# Nanobody design against an Acidobacteriota response regulatory domain

The target was a response regulatory domain-containing protein from unclassified Acidobacteriota.

Target sequence: MLVVGSAASFSPAFEELGRYGYRFEEVADTQAARTYLLRHPADAVLLCLPTARAEAQGAFAWLRDVKEELPVVVISGEADMQPYLAAMECGAFDYFTSLTPVAEMERVLANAVRWRRQKVA

Starting nanobody, numbered sequentially: QVQLVESGGGLVQAGDSLRLSCAASGRTFDIFAIAWFRQAPGKEREFVAAINWIVGRPYYADSVRGRFTISKDNAKNTVNLRMNSLKSEDTAIYYCAARVRYDGYGPSRESVYDYWGQGTQVTVSS

Modelled complex:
């Protein structure tokens, strides 16, 4: 998993997800993510976004040019519905928050990995 | 390689409910999402609702949010659109569409849907 942006509020969840076998590589921004993906495979991208809809739109533009069938899961430290609607409108594969139970986070990640592997095989 | 057949359209009164079904066949394991679009006379086709085939998460146009419910029946490979509190402005031909790629575009973008049904007429009289 490639994590883009600041995911500090998810650190306990990522540690627990590591016990399911998930590995997280973190980069600071979308430019660093683009550079990373030129050299390394990823099963999915975890995109840490603020709640603003315009920022979510900008974050997806770079991905459409880089890799086909690479799921982007939006993650947010806020629990309100606006990030969900904005994320899905902009083309997110799925979405979770820091309040999402870790079992549900794992389900989201498993679906993304399955989709990627089905299409890349 | 995916075929879609809509059913359930008809003539109803304002305030009534109606249930549309979209039966998918062929390479259904390739489907990323199923959506409903509609086209009223003299208007451009517009997005109504979508459901992610794998995840099952729904997304709705603002005009139908709270009145319509999209759901998937995995056993029958069908997607249903339950339309409650119908209004005359809901009168349209309703099209089912399937998307077989994930390319980072949102669910309301018509051009991402590769396969389309023939449409079913819904008419809401006042």
């Amino acid at each position: 998993m490639l994590v883009v942006g600041s995911a500090a509020s998810f650190s306990p969840a990522f540690e627990e997800l590591g016990r399911y076998g998930y590995r997280f590589e973190e980069v600071a921004d979308t430019q660093a993510a683009r550079t990373y993906l030129l050299r390394h495979p990823a099963d999915a991208v975890l995109l840490c976004l603020p709640t603003a809809r315009a920022e979510a739109q900008g974050a997806f533009a770079w991905l459409r040019d880089v890799k086909e069938e690479l799921p982007v899961v939006v993650i947010s430290g806020e629990a309100d519905m606006q990030p969900y609607l904005a994320a899905m409108e902009c083309g997110a594969f799925d979405y979770f928050t820091s309040l999402t139970p870790v079992a549900e986070m794992e389900r989201v990640l498993a679906n993304a990995v399955r989709w990627r592997r089905q299409k890349v095989a | 390689q995916v075929q879609l057949v809509e059913s359930g359209g008809g003539l109803v009164q304002a305030g009534d409910s109606l249930r549309l079904s979209c039966a998918a066949s062929g390479r259904t394991f390739d489907i990323f999402a199923i959506a409903w679009f509609r086209q009223a006379p003299g208007k451009e086709r517009e997005f109504v609702a979508a459901i992610n085939w794998i995840v099952g998460r729904p997304y709705y146009a603002d005009s139908v949010r709270g009145r319509f419910t999209i759901s998937k029946d995995n056993a029958k490979n069908t997607v249903n659109l339950r339309m409650n509190s119908l209004k005359s402005e809901d009168t349209a031909i309703y099209y089912c569409a399937a998307r077989v790629r994930y390319d980072g575009y949102g669910p309301s973008r018509e051009s991402v849907y590769d396969y389309w049904g023939q449409g079913t007429q819904v008419t809401v009289s006042s």

All structures here were modeled, so every effect on binding is a prediction rather than a measurement.

## CDR1 and CDR3

The first variant combined D30F in CDR1 with R101T and Y105D in CDR3, and it underperformed the starting design by a wide margin in silico. Binder D30 had formed a salt bridge with target K119, Y105 had rested against target R64, and R101 had only grazed the surface. Losing the charge pair or the aromatic ring may have mattered, but the model could not place the variant reliably. The starting nanobody remained the working design.

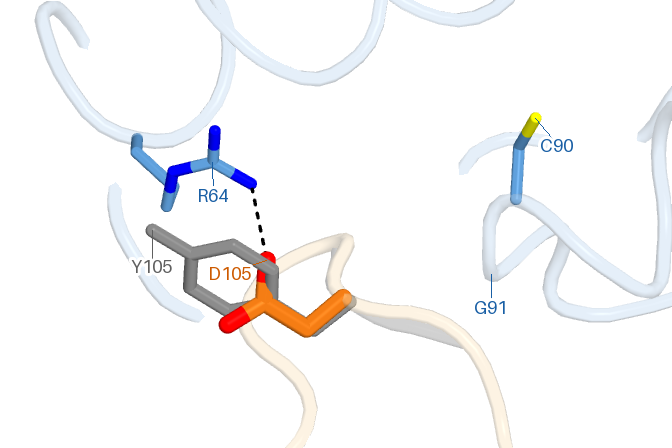
Y105D near target R64, C90 and G91, with the old side chain gray, the new one orange and target residues blue. The close-ups each come from a single predicted structure, whose polar contacts are dashed; the text goes by what most predictions agree on, which may be fewer bonds.

D30R, together with Y102L, D103Q and G104L in CDR3, also underperformed heavily, with no dependable binding pose. Binder Y102 had lain against target L70, P71, F93 and W115 while hydrogen bonding to the backbone of G91 and F93. Leucine offers neither the broad ring nor the hydroxyl, and the new arginine could have repelled target K119.

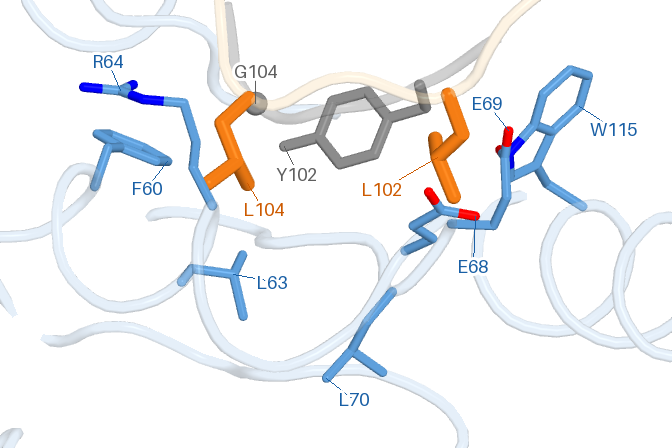
Y102L and G104L overlaid on the earlier pose, near target R64, E69, L70 and W115.

## CDR2 and CDR3

With R57W and Y59G in CDR2 and D103F in CDR3, the nanobody fell far behind in silico. Binder R57 had made salt bridges with target D94 and E104, and Y59 had covered target L85 and E89. Tryptophan cannot supply that positive charge, which may be one reason no convincing complex emerged.

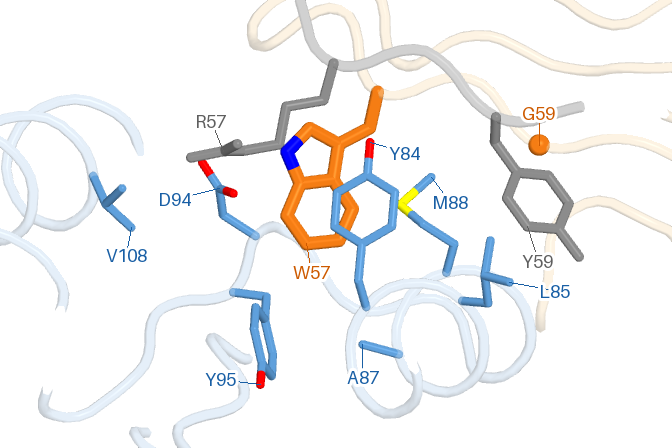
R57W and Y59G near target L85, M88, D94 and Y95.

The next variant carried P58E, Y59S, Y102Q and D103E and underperformed just as clearly, again without a reliable pose. The backbone of binder P58 had bonded to target Y84, and both tyrosines had provided packing. Glutamine at 102 was probably a poor match for a largely nonpolar patch, though the four effects could not be separated.

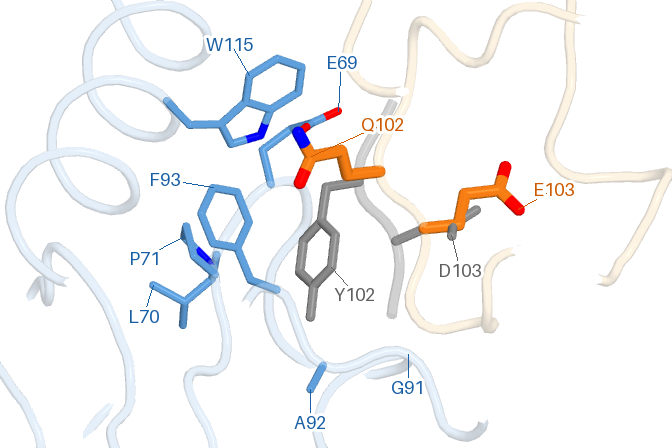
Y102Q and D103E overlaid on the earlier pose, near target E69, L70, F93 and W115.

A single CDR3 mutation, P107I, underperformed severely in silico. Binder P107 had only brushed target M88 and E89, so its contacts did not explain why the variant could not be placed. Proline restricts the backbone and may have held the loop in shape.

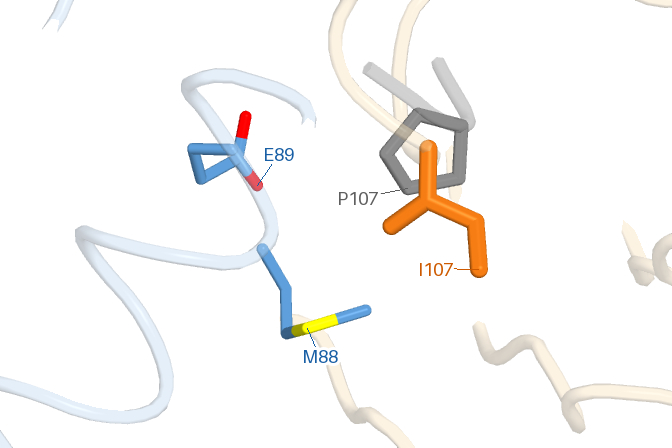
P107I beside target M88 and E89.

## CDR1 with the other loops

D30N, F32Q and Y102R together left the design far below the working design, with no trustworthy pose. Binder F32 and Y102 had both leaned on target F93 and W115. Putting polar chains in place of both rings probably left those aromatics poorly covered, and asparagine at 30 could not form a salt bridge.

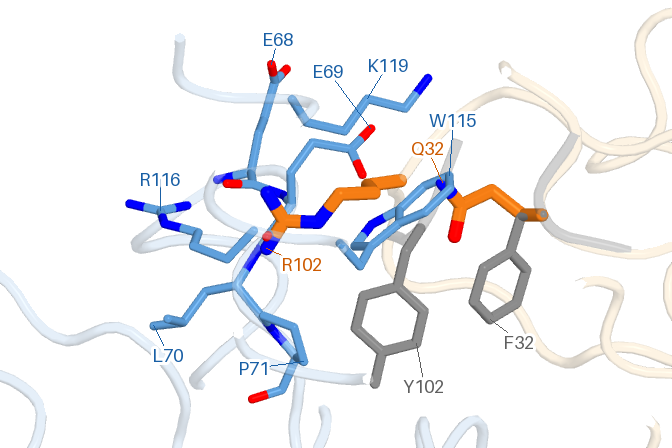
Y102R and F32Q overlaid on the earlier pose, near target E69, P71, W115 and K119.

The combination of D30Y, F32R and Y59S likewise underperformed by a large margin, and its placement was uncertain. It kept binder Y102 but exchanged the F32 ring for a positive charge and removed the acid that had paired with target K119. Either change could have been unfavorable beside that lysine.

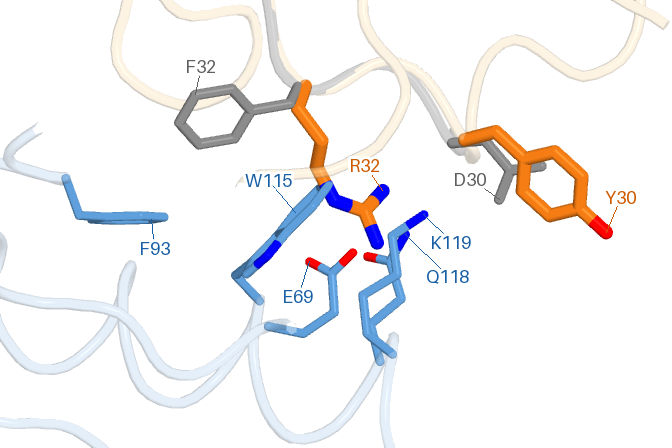
F32R and D30Y overlaid on the earlier pose, near target F93, W115 and K119.

A variant with I31Y, Y59W, V100R and Y105F roughly matched the working design in silico and was not kept. Binder W59 added target M88 to its contacts with L85 and E89, F105 still lay on target R64, and residue 31 remained peripheral. Position 100 bonded to target K119 through its backbone, which probably explains why so different a side chain was tolerated.

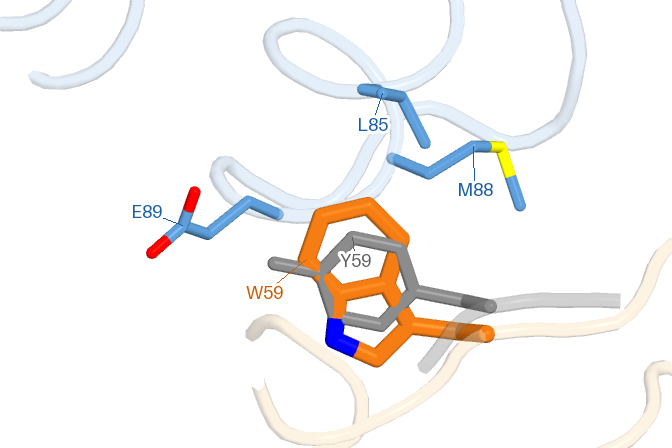
Y59W against target L85, M88 and E89.

D30F, F32Q, R57F and V100D, made together, underperformed badly. They removed the side chains that had paired with target K119 and D94, along with a ring on target F93 and W115. No credible pose remained to show which loss counted most.

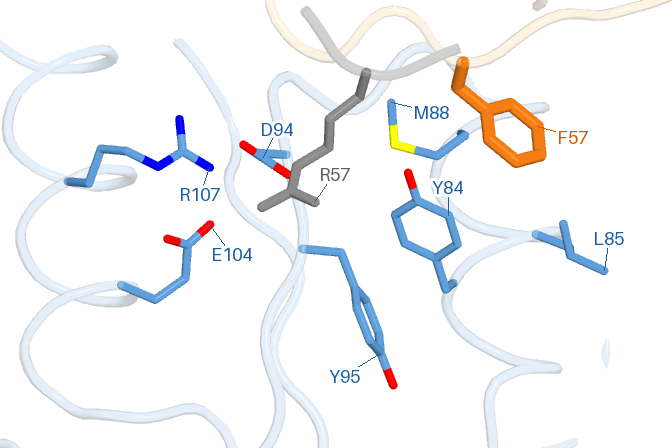
R57F near target D94, Y95, E104 and R107.

## CDR2 and the middle of CDR3

On its own, I54V in CDR2 made no appreciable difference in silico and was set aside. The shorter valine kept the contact with target W115 and lost the one with N111, suggesting that the extra carbon of isoleucine contributed little.

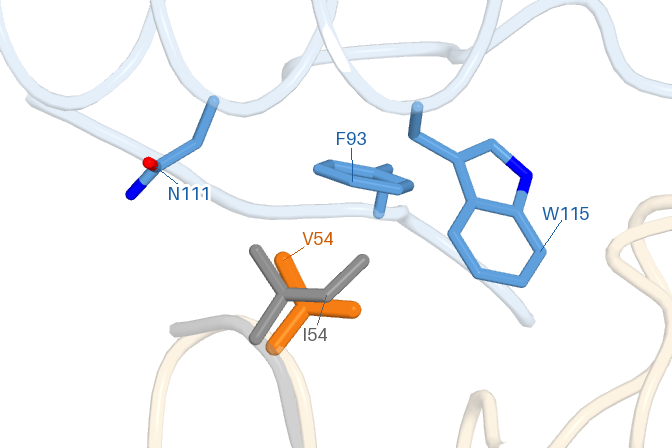
I54V near target F93, N111 and W115.

P58T, R101Y, G104Y and Y105G together performed on a par with the working design, which stayed unchanged. Binder G104 had offered only a backbone hydrogen bond to target R64. Tyrosine there reached target F60, L63, R64, L70 and V72 and bonded to the backbone of K67 and L70, while Y101 settled against target E69.

Losses elsewhere may have canceled these gains. Binder residue 58 let go of target Y84, R57 lost its salt bridge to target E104, and residue 105 no longer covered target R64. Binder D103 also sat close to the like charge of target E69.

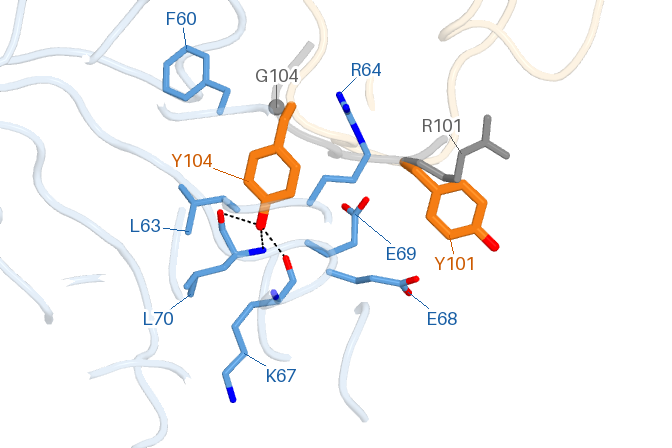
G104Y and R101Y among target F60, L63, R64, E69 and L70.

The variant with I54V, D103N, G104Y and Y105S outperformed the working design in silico and replaced it. Binder Y104 again packed among target L63, R64, L70 and V72 and bonded to the backbone of K67 and L70. Neutral N103 made a backbone hydrogen bond to target E69 without bringing an acid beside it, and S105 made only light contact. Since I54V alone had changed little, the gain probably came from the CDR3 mutations, though none was isolated.

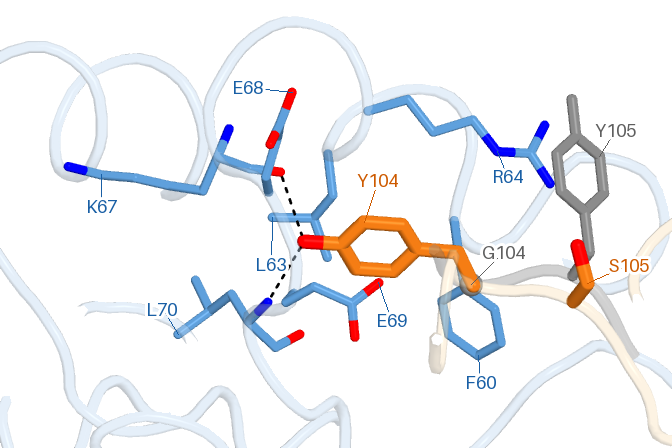
G104Y and Y105S near target L63, R64, K67 and L70.

## In and around CDR1 and CDR2

Adding I34V, P58S and Y59S gave a design that outperformed its parent in silico, and all three were carried forward. The contacts did not explain this. None of the new residues touched the target consistently, and the binder gave up both a hydrogen bond from Y59 to target E89 and the salt bridge from R57 to target E104. Y59S had appeared in two poorly performing variants, so their other mutations, or the different background, were probably responsible there.

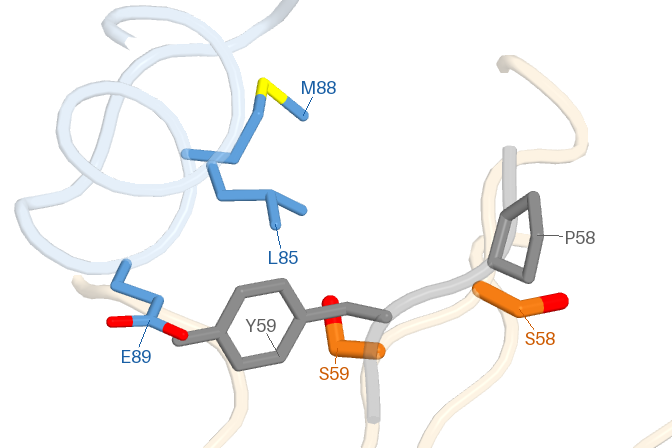
Y59S and P58S near target L85, M88 and E89.

V55T alone outperformed the working design in silico and was adopted. Threonine has nearly the shape of valine and kept the packing on target F93 and D94, while its hydroxyl may better suit the neighboring acid. Binder V54 gained packing and a backbone hydrogen bond with target N111, and R57 bonded to the backbone of target Y95. Binder F29 lost its packing on target Q118.

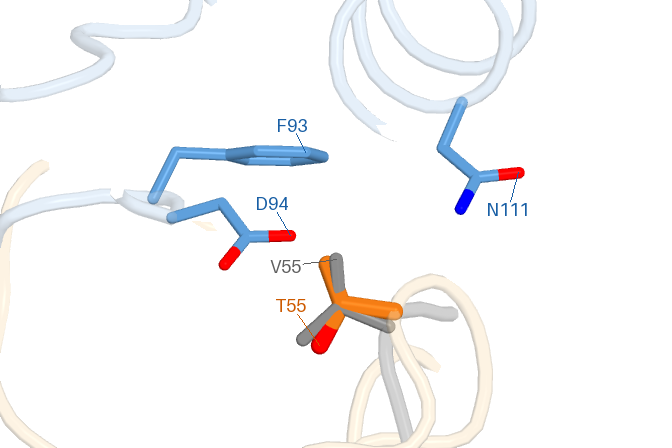
V55T beside target F93, D94 and N111.

A33S, combined with the reversions V54I, N103D and S105Y, underperformed sharply in silico and was discarded. Binder S33 made no lasting contact, I54 added packing on target F93, and Y105 returned to target R64. However, residue 103 lost its backbone hydrogen bonds to target R64 and E69, and the bonds from binder R57 to the target Y95 backbone and binder S108 to target E89 disappeared. An acid at 103 or a second bulky ring beside Y104 may have unsettled the loop.

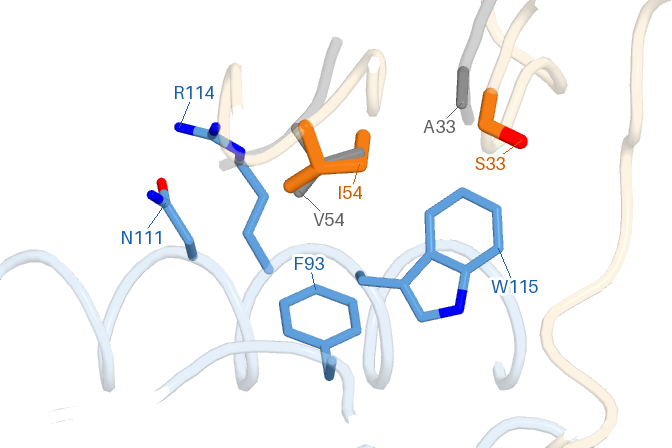
V54I and A33S near target F93, N111 and W115.

## The whole interface

The best design overall was the one completed by V55T, carrying I34V, I54V, V55T, P58S, Y59S, D103N, G104Y and Y105S. It far outperformed the starting nanobody in silico, with a confidently modeled interface.

Final sequence: QVQLVESGGGLVQAGDSLRLSCAASGRTFDIFAVAWFRQAPGKEREFVAAINWVTGRSSYADSVRGRFTISKDNAKNTVNLRMNSLKSEDTAIYYCAARVRYNYSGPSRESVYDYWGQGTQVTVSS

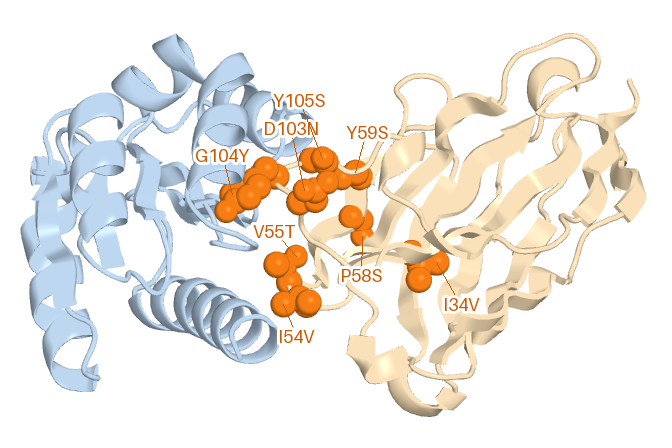
The final complex, with the target pale blue, the binder pale orange and side chains that differ from the start as orange spheres.

The predictions favored aromatic side chains at three binder positions: F32 on target F93 and W115, Y102 across target E69 to P71 and G91 to F93, and Y104 among target F60, L63, R64, L70 and V72. Both tyrosines also bonded to the target backbone. Y104 paid off alongside a neutral N103 and a small S105, so the three are best treated as a set.

In CDR2, the models favored a small hydrophobic residue at 54 against target N111 and W115, threonine at 55 beside target D94, and arginine at 57 engaging target D94 and Y95. Serines sufficed at 58 and 59. Binder F29 and V100 held target Q118 and K119 through backbone bonds, and S108 bonded to target E89.

The predictions argued against replacing binder P107 with isoleucine and, less directly, against removing the rings at 32 and 102 or the charge at 57, which were only tested in combination. Every variant that changed binder D30 also fared poorly, but it was never mutated alone, and its salt bridge was absent from the final model.